# Side-chain requirements of a minibinder for a Gemmatimonas DinB family protein

The starting design was a 73-residue minibinder that lay against a DinB family protein from Gemmatimonas, mainly through its second helix. All structures and binding effects described here were computed, and none was measured.

Target sequence: MASDSPSFDPIRFLRGELRRSLHGPAWHGPALLEALRDTTYNEAIVHPVGEAHGVAEIAVHCAAWLEEVARRLDGSAPRMPARGDWCAASGFSRADWEQALHDVEAAGHALDAHLAALPADRLLAICGEHDTHDAPLGSGVRLAAMINGVIQHNGYHAGQVVMLTKALRD

Starting design: SDEMKEKMKEVFKLLEKALQKMERKGSSVSDTVRYQLIMLNGARLAMANNDEEMMDDLMEELEDFIDSDDDDQ

Co-folded model of the target and the binder:
């Protein structure tokens, strides 16, 4: 039940931004899963822009970071994603591509579930240490900044996916 | 540019000080997170647009907040 004097609800806000970044509508273009699902297997496994990563590699990369952020909300120490930062997708089968899409969707749902259960004051807690040479992306920042960061990450890569598929279709 | 990257680092450093001040003063979680998100997204926008004046304005806003009279002990 909302109060007569609505206040900013940071958990609800971040959950809404996460959902929009993955499923849409996004304010600045297709959401990540919209762009990925518009991509065919044959488009996903090629590198149309020189040494830049292709769409399938981007999908696995996004799933990896969504999974790692969800782990951190569950109280685990920051580390590089279990899948690694980047994979090579040149040898992907159609099943591998379908699994990557499922993994992005599943990772998004898991992160949302962790965020839904997160006490709001945990948003101010610092994730990891500031000064370690082993600090992966997002270590040493407050959870709100890290969650905001992975939401922005989805939008950034959605833009890349759209540009890559346009390059292939022209 | 290198200059904008250095400014971005300074903004993040100042933001952490501002958030610590808000926490010390007993600001709500909601207000503190809102301030953090506004400043982070402002800095990201300034960086994306290579808008040095906007970045300088953000630093000044943070410095003014950190040094405000209500911090006088």
């Amino acid at each position: 039940m909302a109060s007569d004097s609505p206040s900013f609800d940071p958990i609800r806000f971040l959950r809404g931004e996460l959902r929009r970044s993955l499923h849409g509508p996004a304010w600045h273009g297709p959401a990540l899963l919209e762009a990925l699902r518009d991509t065919t297997y044959n488009e996903a496994i090629v590198h149309p822009v020189g040494e830049a990563h292709g769409v399938a590699e981007i999908a696995v990369h996004c799933a990896a970071w969504l999974e790692e952020v969800a782990r951190r909300l569950d109280g685990s120490a920051p580390r590089m994603p279990a899948r690694g930062d980047w994979c090579a997708a040149s040898g992907f089968s159609r099943a591998d591509w379908e699994q990557a899409l499922h993994d992005v969707e599943a990772a998004g749902h898991a992160l949302d579930a962790h965020l839904a259960a997160l006490p709001a004051d945990r948003l101010l807690a610092i994730c990891g240490e500031h000064d370690t040479h082993d600090a992966p992306l997002g270590s040493g920042v407050r959870l709100a900044a890290m969650i905001n960061g992975v939401i922005q990450h989805n939008g950034y890569h959605a833009g890349q996916v759209v540009m890559l598929t346009k390059a292939l279709r022209d | 540019s290198d200059e904008m990257k250095e400014k971005m680092k300074e903004v993040f450093k100042l933001l952490e000080k501002a958030l610590q001040k808000m926490e010390r003063k007993g600001s709500s979680v909601s207000d503190t997170v809102r301030y953090q998100l506004i400043m982070l997204n402002g800095a990201r926008l300034a960086m994306a647009n290579n808008d040095e004046e906007m970045m300088d304005d953000l630093m000044e806003e943070l410095e003014d907040f950190i040094d405000s009279d209500d911090d006088d002990q």

On the binder's first helix, Glu16 and Glu23 formed salt bridges with the target's loop residue Arg142, and Leu19 rested against it. On the second, Val29, Thr32, Val33, Leu37 and Leu40 covered a largely nonpolar stretch of target helices. Binder Ser30 and Arg34 met the target's Phe8 loop, while Asn41 and Arg44 hydrogen-bonded to target Asn148 and Gln152, respectively. Each mutant was built on the running best and compared with it.

## The Arg142 and Phe8 loops and the helices between

The first mutant, Glu16Asp/Gln20Asp, altered a salt-bridge partner of target Arg142 and a glutamine that only grazed it. The predicted grip was greatly loosened. Both aspartates paired with the arginine, so the contacts did not explain the loss; aspartate's poor helix propensity may have contributed.

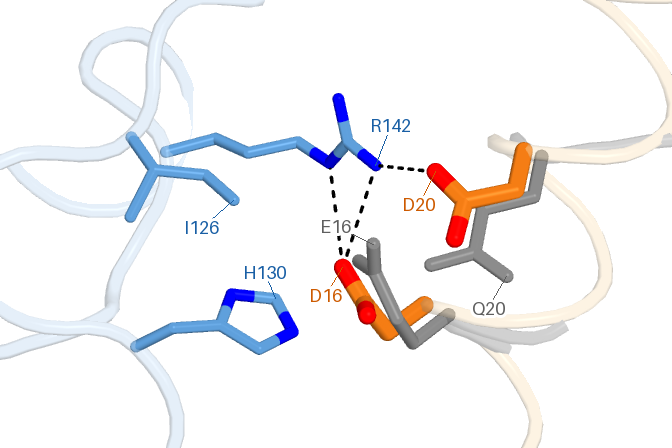
Glu16Asp/Gln20Asp near target Ile126, His130 and Arg142, with old side chains gray, new ones orange and target residues blue. Dashes in these pictures mark polar contacts in a single prediction; the text follows the consensus of the predictions, so the two can differ.

Arg34Leu/Leu37Val changed the second helix, where Arg34 lay against target Phe8 and Leu37 against target Phe13 and Asn148. The computed verdict was far worse. Leu34 kept Phe8 and binder Gln36 gained target Ala145, but Val37 reached only Phe13, suggesting that valine was too short.

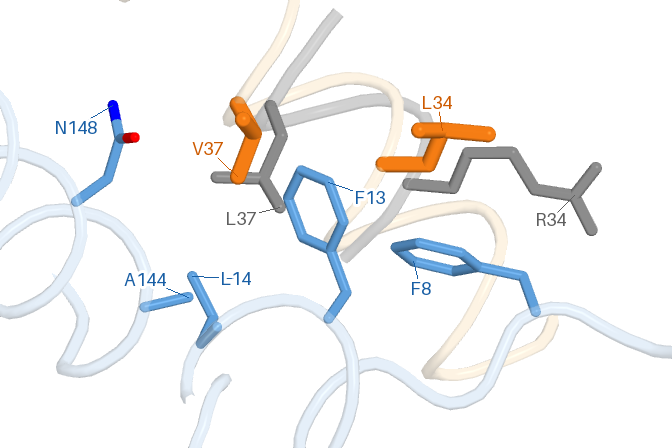
Arg34Leu/Leu37Val with target Phe8, Phe13, Leu14 and Asn148.

Leu19Tyr/Ser30Tyr replaced the leucine beside target Arg142 and the serine bonded to the backbone of target Phe8. This mutant showed sharply reduced predicted binding. It could not be placed reliably, perhaps because the serine's hydrogen bond was lost or the rings were too bulky.

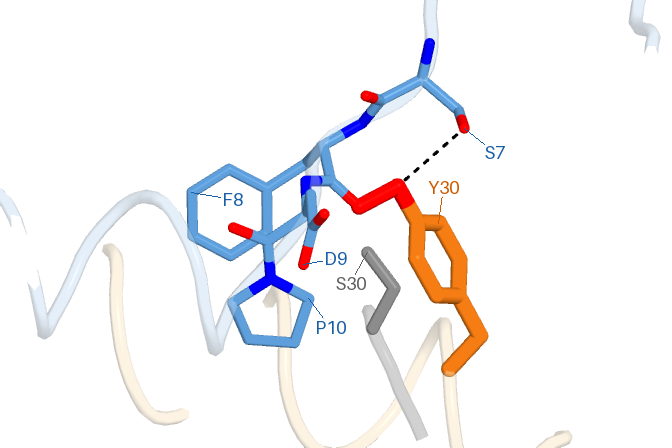
Ser30Tyr beside target residues Ser7 to Pro10.

Arg34Ala/Leu37Phe shrank a neighbor of target Phe8 and enlarged the residue touching target Phe13 and Asn148. The modelled interaction was severely undermined. No dependable binding arrangement emerged, leaving it unclear which replacement was responsible.

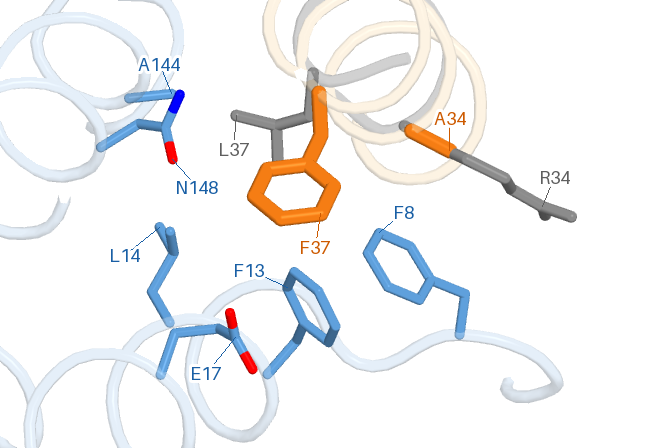
Arg34Ala/Leu37Phe with target Phe8, Phe13, Leu14 and Asn148.

Leu19Glu/Ser30Arg put charges in place of the nonpolar contact with target Arg142 and the hydrogen bond to target Phe8. It was predicted to fall far below the running best. Its position on the target was uncertain, and any attraction between Glu19 and Arg142 apparently could not make up for what was removed.

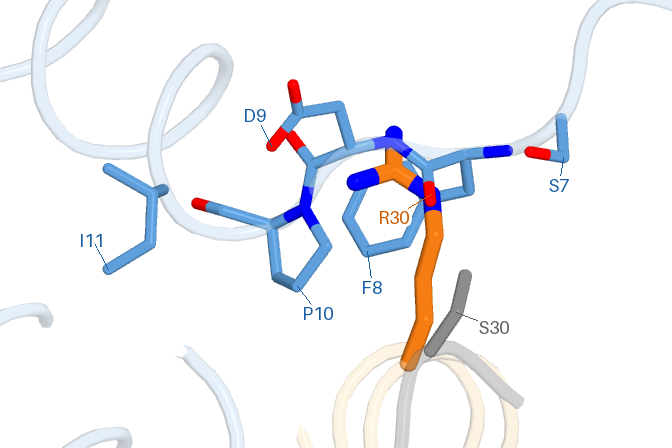
Ser30Arg, laid onto the earlier design's pose, beside target residues Ser7 to Ile11.

## The second helix and its flanks

In Gln36Glu/Arg44Gln, the original glutamine had brushed target Leu124, Arg142, Ala144 and Ala145, and the arginine had hydrogen-bonded to target Gln152. The predicted grip was tightened, and this mutant became the running best. Glu36 settled against Arg142, whereas Gln44 scarcely reached Gln152. Negative charge near the target arginine plausibly helped, although the replacements were not tested separately.

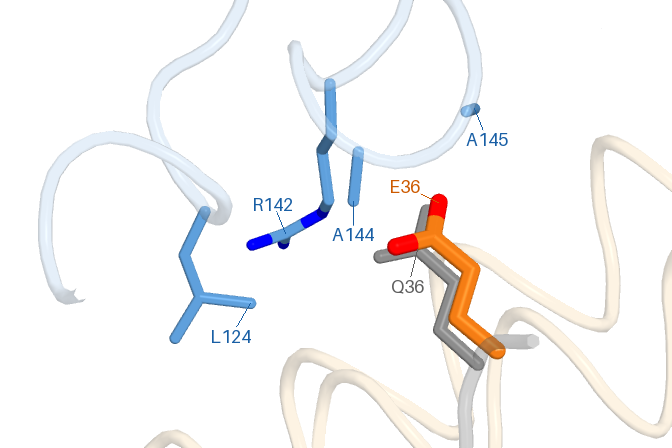
Gln36Glu among target Leu124, Arg142, Ala144 and Ala145.

Val29Trp/Arg34Tyr introduced aromatic rings where valine had touched target Ala120, Asp121 and Leu124 and arginine had touched target Phe8. The prediction was much worse. The complex could not be modelled with confidence; tryptophan may have been too large for the valine's site.

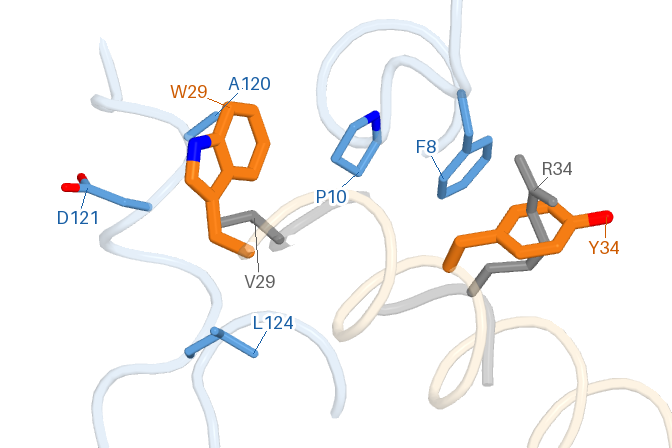
Val29Trp/Arg34Tyr with target Phe8, Pro10, Ala120, Asp121 and Leu124.

Glu23Arg/Leu40Ile changed a salt-bridge partner of target Arg142 and the leucine covering target Ala145. The mutant showed greatly reduced computed binding. Ile40 retained Ala145, but Arg23 lay against target Leu124 with no salt bridge. Losing that ion pair was a likely cost.

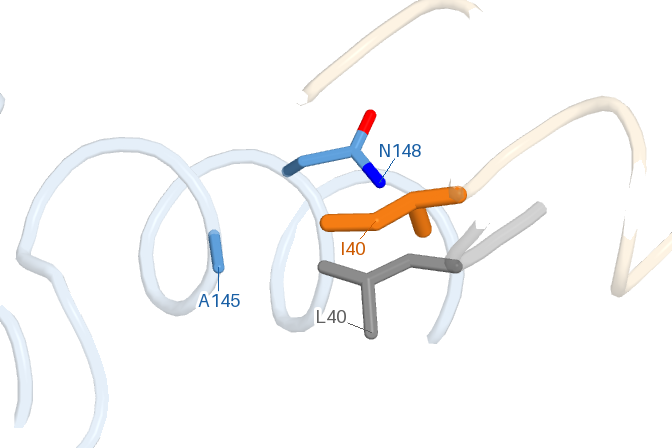
Leu40Ile beside target Ala145 and Asn148.

Thr32Val/Ile38Lys altered a threonine resting on target Leu124 and an isoleucine with no lasting target contact. The predicted interaction was reinforced, and both replacements joined the running best. Val32 kept Leu124, although binder Val33 lost it, and Lys38 stayed clear of the target. Exchanging a hydroxyl for a methyl probably suited the nonpolar leucine, while lysine may have suited a position facing solvent.

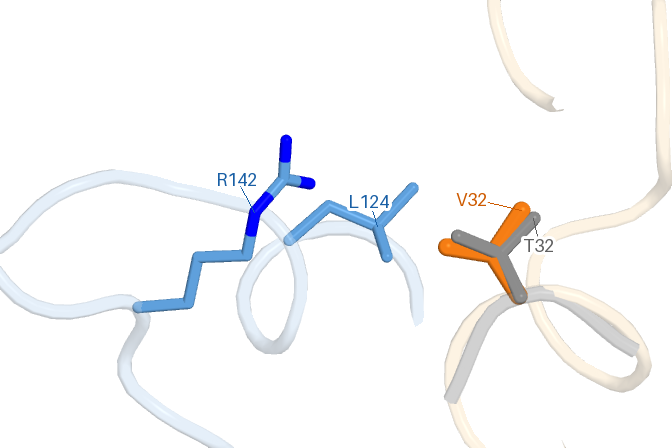
Thr32Val with target Leu124 and Arg142.

Glu23Lys/Leu40Pro returned to the residues that bridged to target Arg142 and covered target Ala145. It was computed to underperform the running best by a wide margin. Neither new residue held the target, and the binder shifted. Its Glu16 and Leu19 lost Arg142, its Val29 gained target Pro10 and Leu123, and its Val33 traded Leu123 for target Phe13. Charge reversal and a helix-disrupting proline could each have contributed.

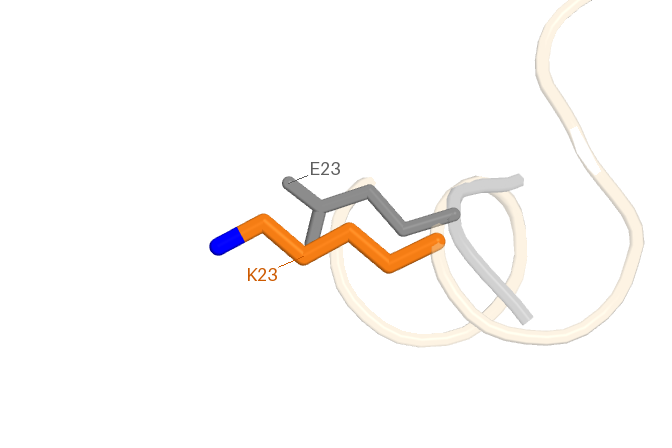
Glu23Lys, with the old binder laid onto the new pose and no target residue close enough to be drawn.

## The middle of the second helix

Arg34Glu/Glu36Gln reversed the charge beside target Phe8 and restored glutamine where glutamate had met target Arg142. The modelled grip was loosened. Glu34 still touched Phe8, but Gln36 only skimmed Arg142 and target Ala144 and Ala145. This was consistent with a benefit from Glu36, without isolating it.

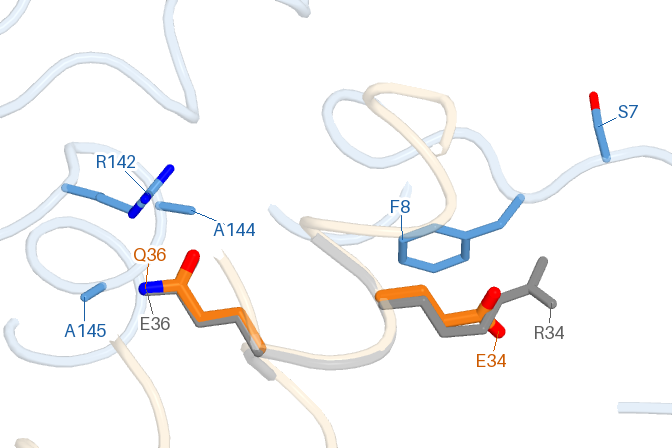
Arg34Glu/Glu36Gln with target Phe8, Arg142, Ala144 and Ala145.

Arg34Lys/Leu37Phe preserved the charge beside target Phe8 and enlarged Leu37, which by then touched target Phe13, Leu14 and Asn148. The predicted result was far worse. Lys34 kept Phe8 and Phe37 added target Ala144, but binder Glu36 lost target Arg142. The ring may have gained its contact by disturbing the neighboring fit.

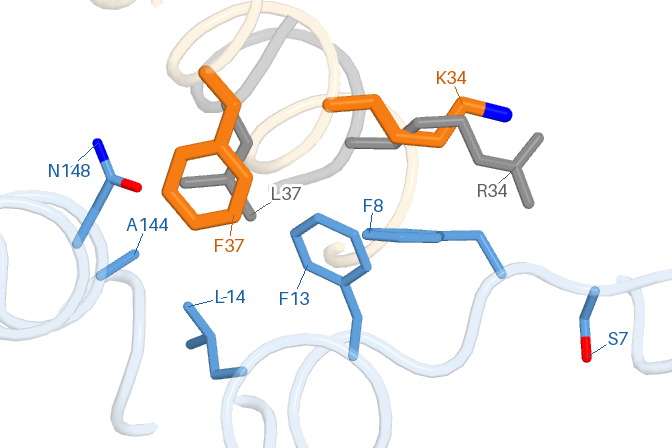
Arg34Lys/Leu37Phe with target Phe8, Phe13, Leu14, Ala144 and Asn148.

## The margins and center of the interface

Val29Ser/Gln44Val replaced the valine seated on target Ala120, Asp121 and Leu124, along with a glutamine that had no persistent contact. The mutant showed much weaker predicted binding. Ser29 retained only Leu124, while Val44 reached target Gln152. The small, polar serine probably left the valine's site underfilled.

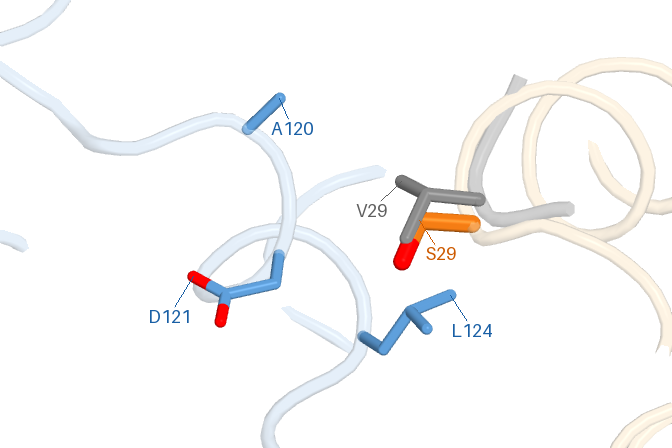
Val29Ser facing target Ala120, Asp121 and Leu124.

Glu16Lys/Arg34Ile changed a salt-bridge partner of target Arg142 and the arginine against target Phe8. The computed interaction was badly undermined. No trustworthy placement was found. Lysine could not reproduce the ion pair, and β-branched isoleucine may have fitted the helix poorly.

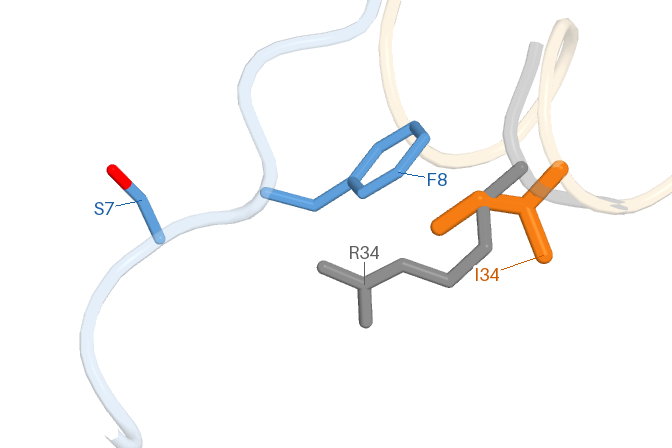
Arg34Ile beside target Ser7 and Phe8.

Val32Met/Asn41Tyr enlarged the valine on target Leu124 and an asparagine that now only grazed target Asn148 and Gln152. It was predicted to underperform the running best. Met32 kept Leu124, and Tyr41 found no steady partner. Binder Val33 traded target Ala144 for Leu124, and Glu23 lost its bridge to target Arg142, possibly because the longer methionine crowded that region.

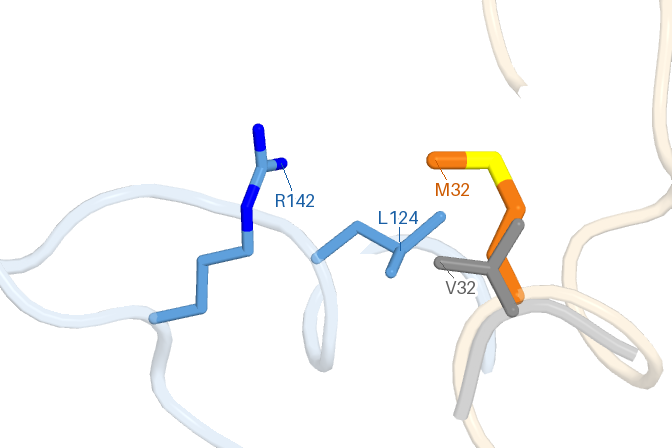
Val32Met between target Leu124 and Arg142.

Glu23Ile/Leu37Phe replaced an acid paired with target Arg142 and the leucine against target Phe13, Leu14 and Asn148. The predicted grip was greatly loosened. Ile23 touched target Leu124 and Phe37 again added target Ala144, but the salt bridge disappeared and binder Leu19 lost Arg142. Extra nonpolar contact seemed a poor substitute for engaging the arginine.

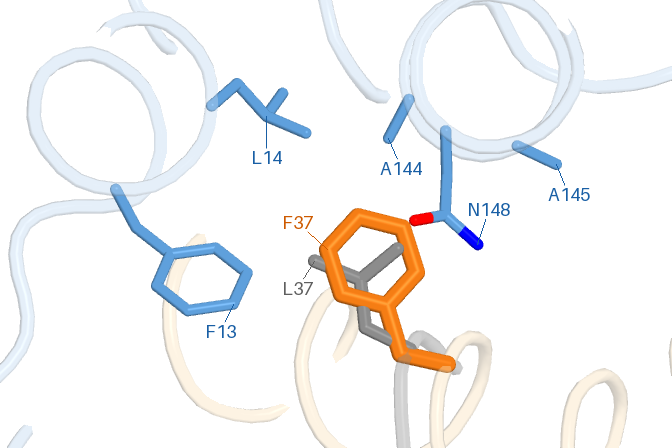
Leu37Phe among target Phe13, Leu14, Ala144, Ala145 and Asn148.

Leu19Ser/Ser30Gly trimmed the leucine beside target Arg142 and the serine that touched and hydrogen-bonded to target Phe8. The computed verdict was far worse. The binder had no well-defined placement. Since both larger and smaller residues had fared poorly at these positions, their particular interactions probably mattered, though the two were always changed together.

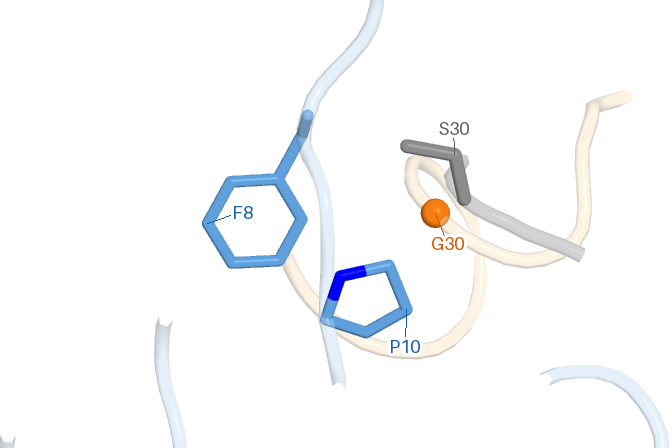
Ser30Gly beside target Phe8 and Pro10.

## What the target favors

The best design overall carried Thr32Val/Gln36Glu/Ile38Lys/Arg44Gln. It was predicted to bind better than the start, through a confidently modelled interface.

Final design: SDEMKEKMKEVFKLLEKALQKMERKGSSVSDVVRYELKMLNGAQLAMANNDEEMMDDLMEELEDFIDSDDDDQ

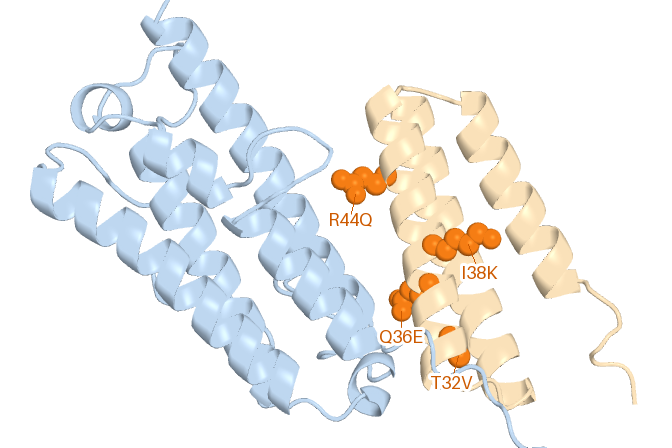
The final complex, with the target pale blue, the binder pale orange and side chains that differ from the start as orange spheres.

The predictions favored surrounding target Arg142 with glutamates at binder positions 16, 23 and 36 and leucine at 19. At the target's Phe8 loop, they favored Ser30 for its backbone hydrogen bond and Arg34 alongside the ring. The nonpolar surface suited moderately sized aliphatic side chains: binder Val29 and Val32 near target Leu124, Leu37 against target Phe13 and Leu14, and Leu40 over target Ala145. Binder Val33, which touched target Phe8, Pro10, Leu123 and Ala144, was never varied. Lysine was accommodated at position 38, and the hydrogen bond from position 44 appeared dispensable.

The predictions argued against positive charge at binder positions 16 and 23, aromatic rings at 29, 30 and 37, smaller residues at 19, 29 and 37, and proline within the second helix. Because replacements were always made in pairs, each of these preferences remains an inference.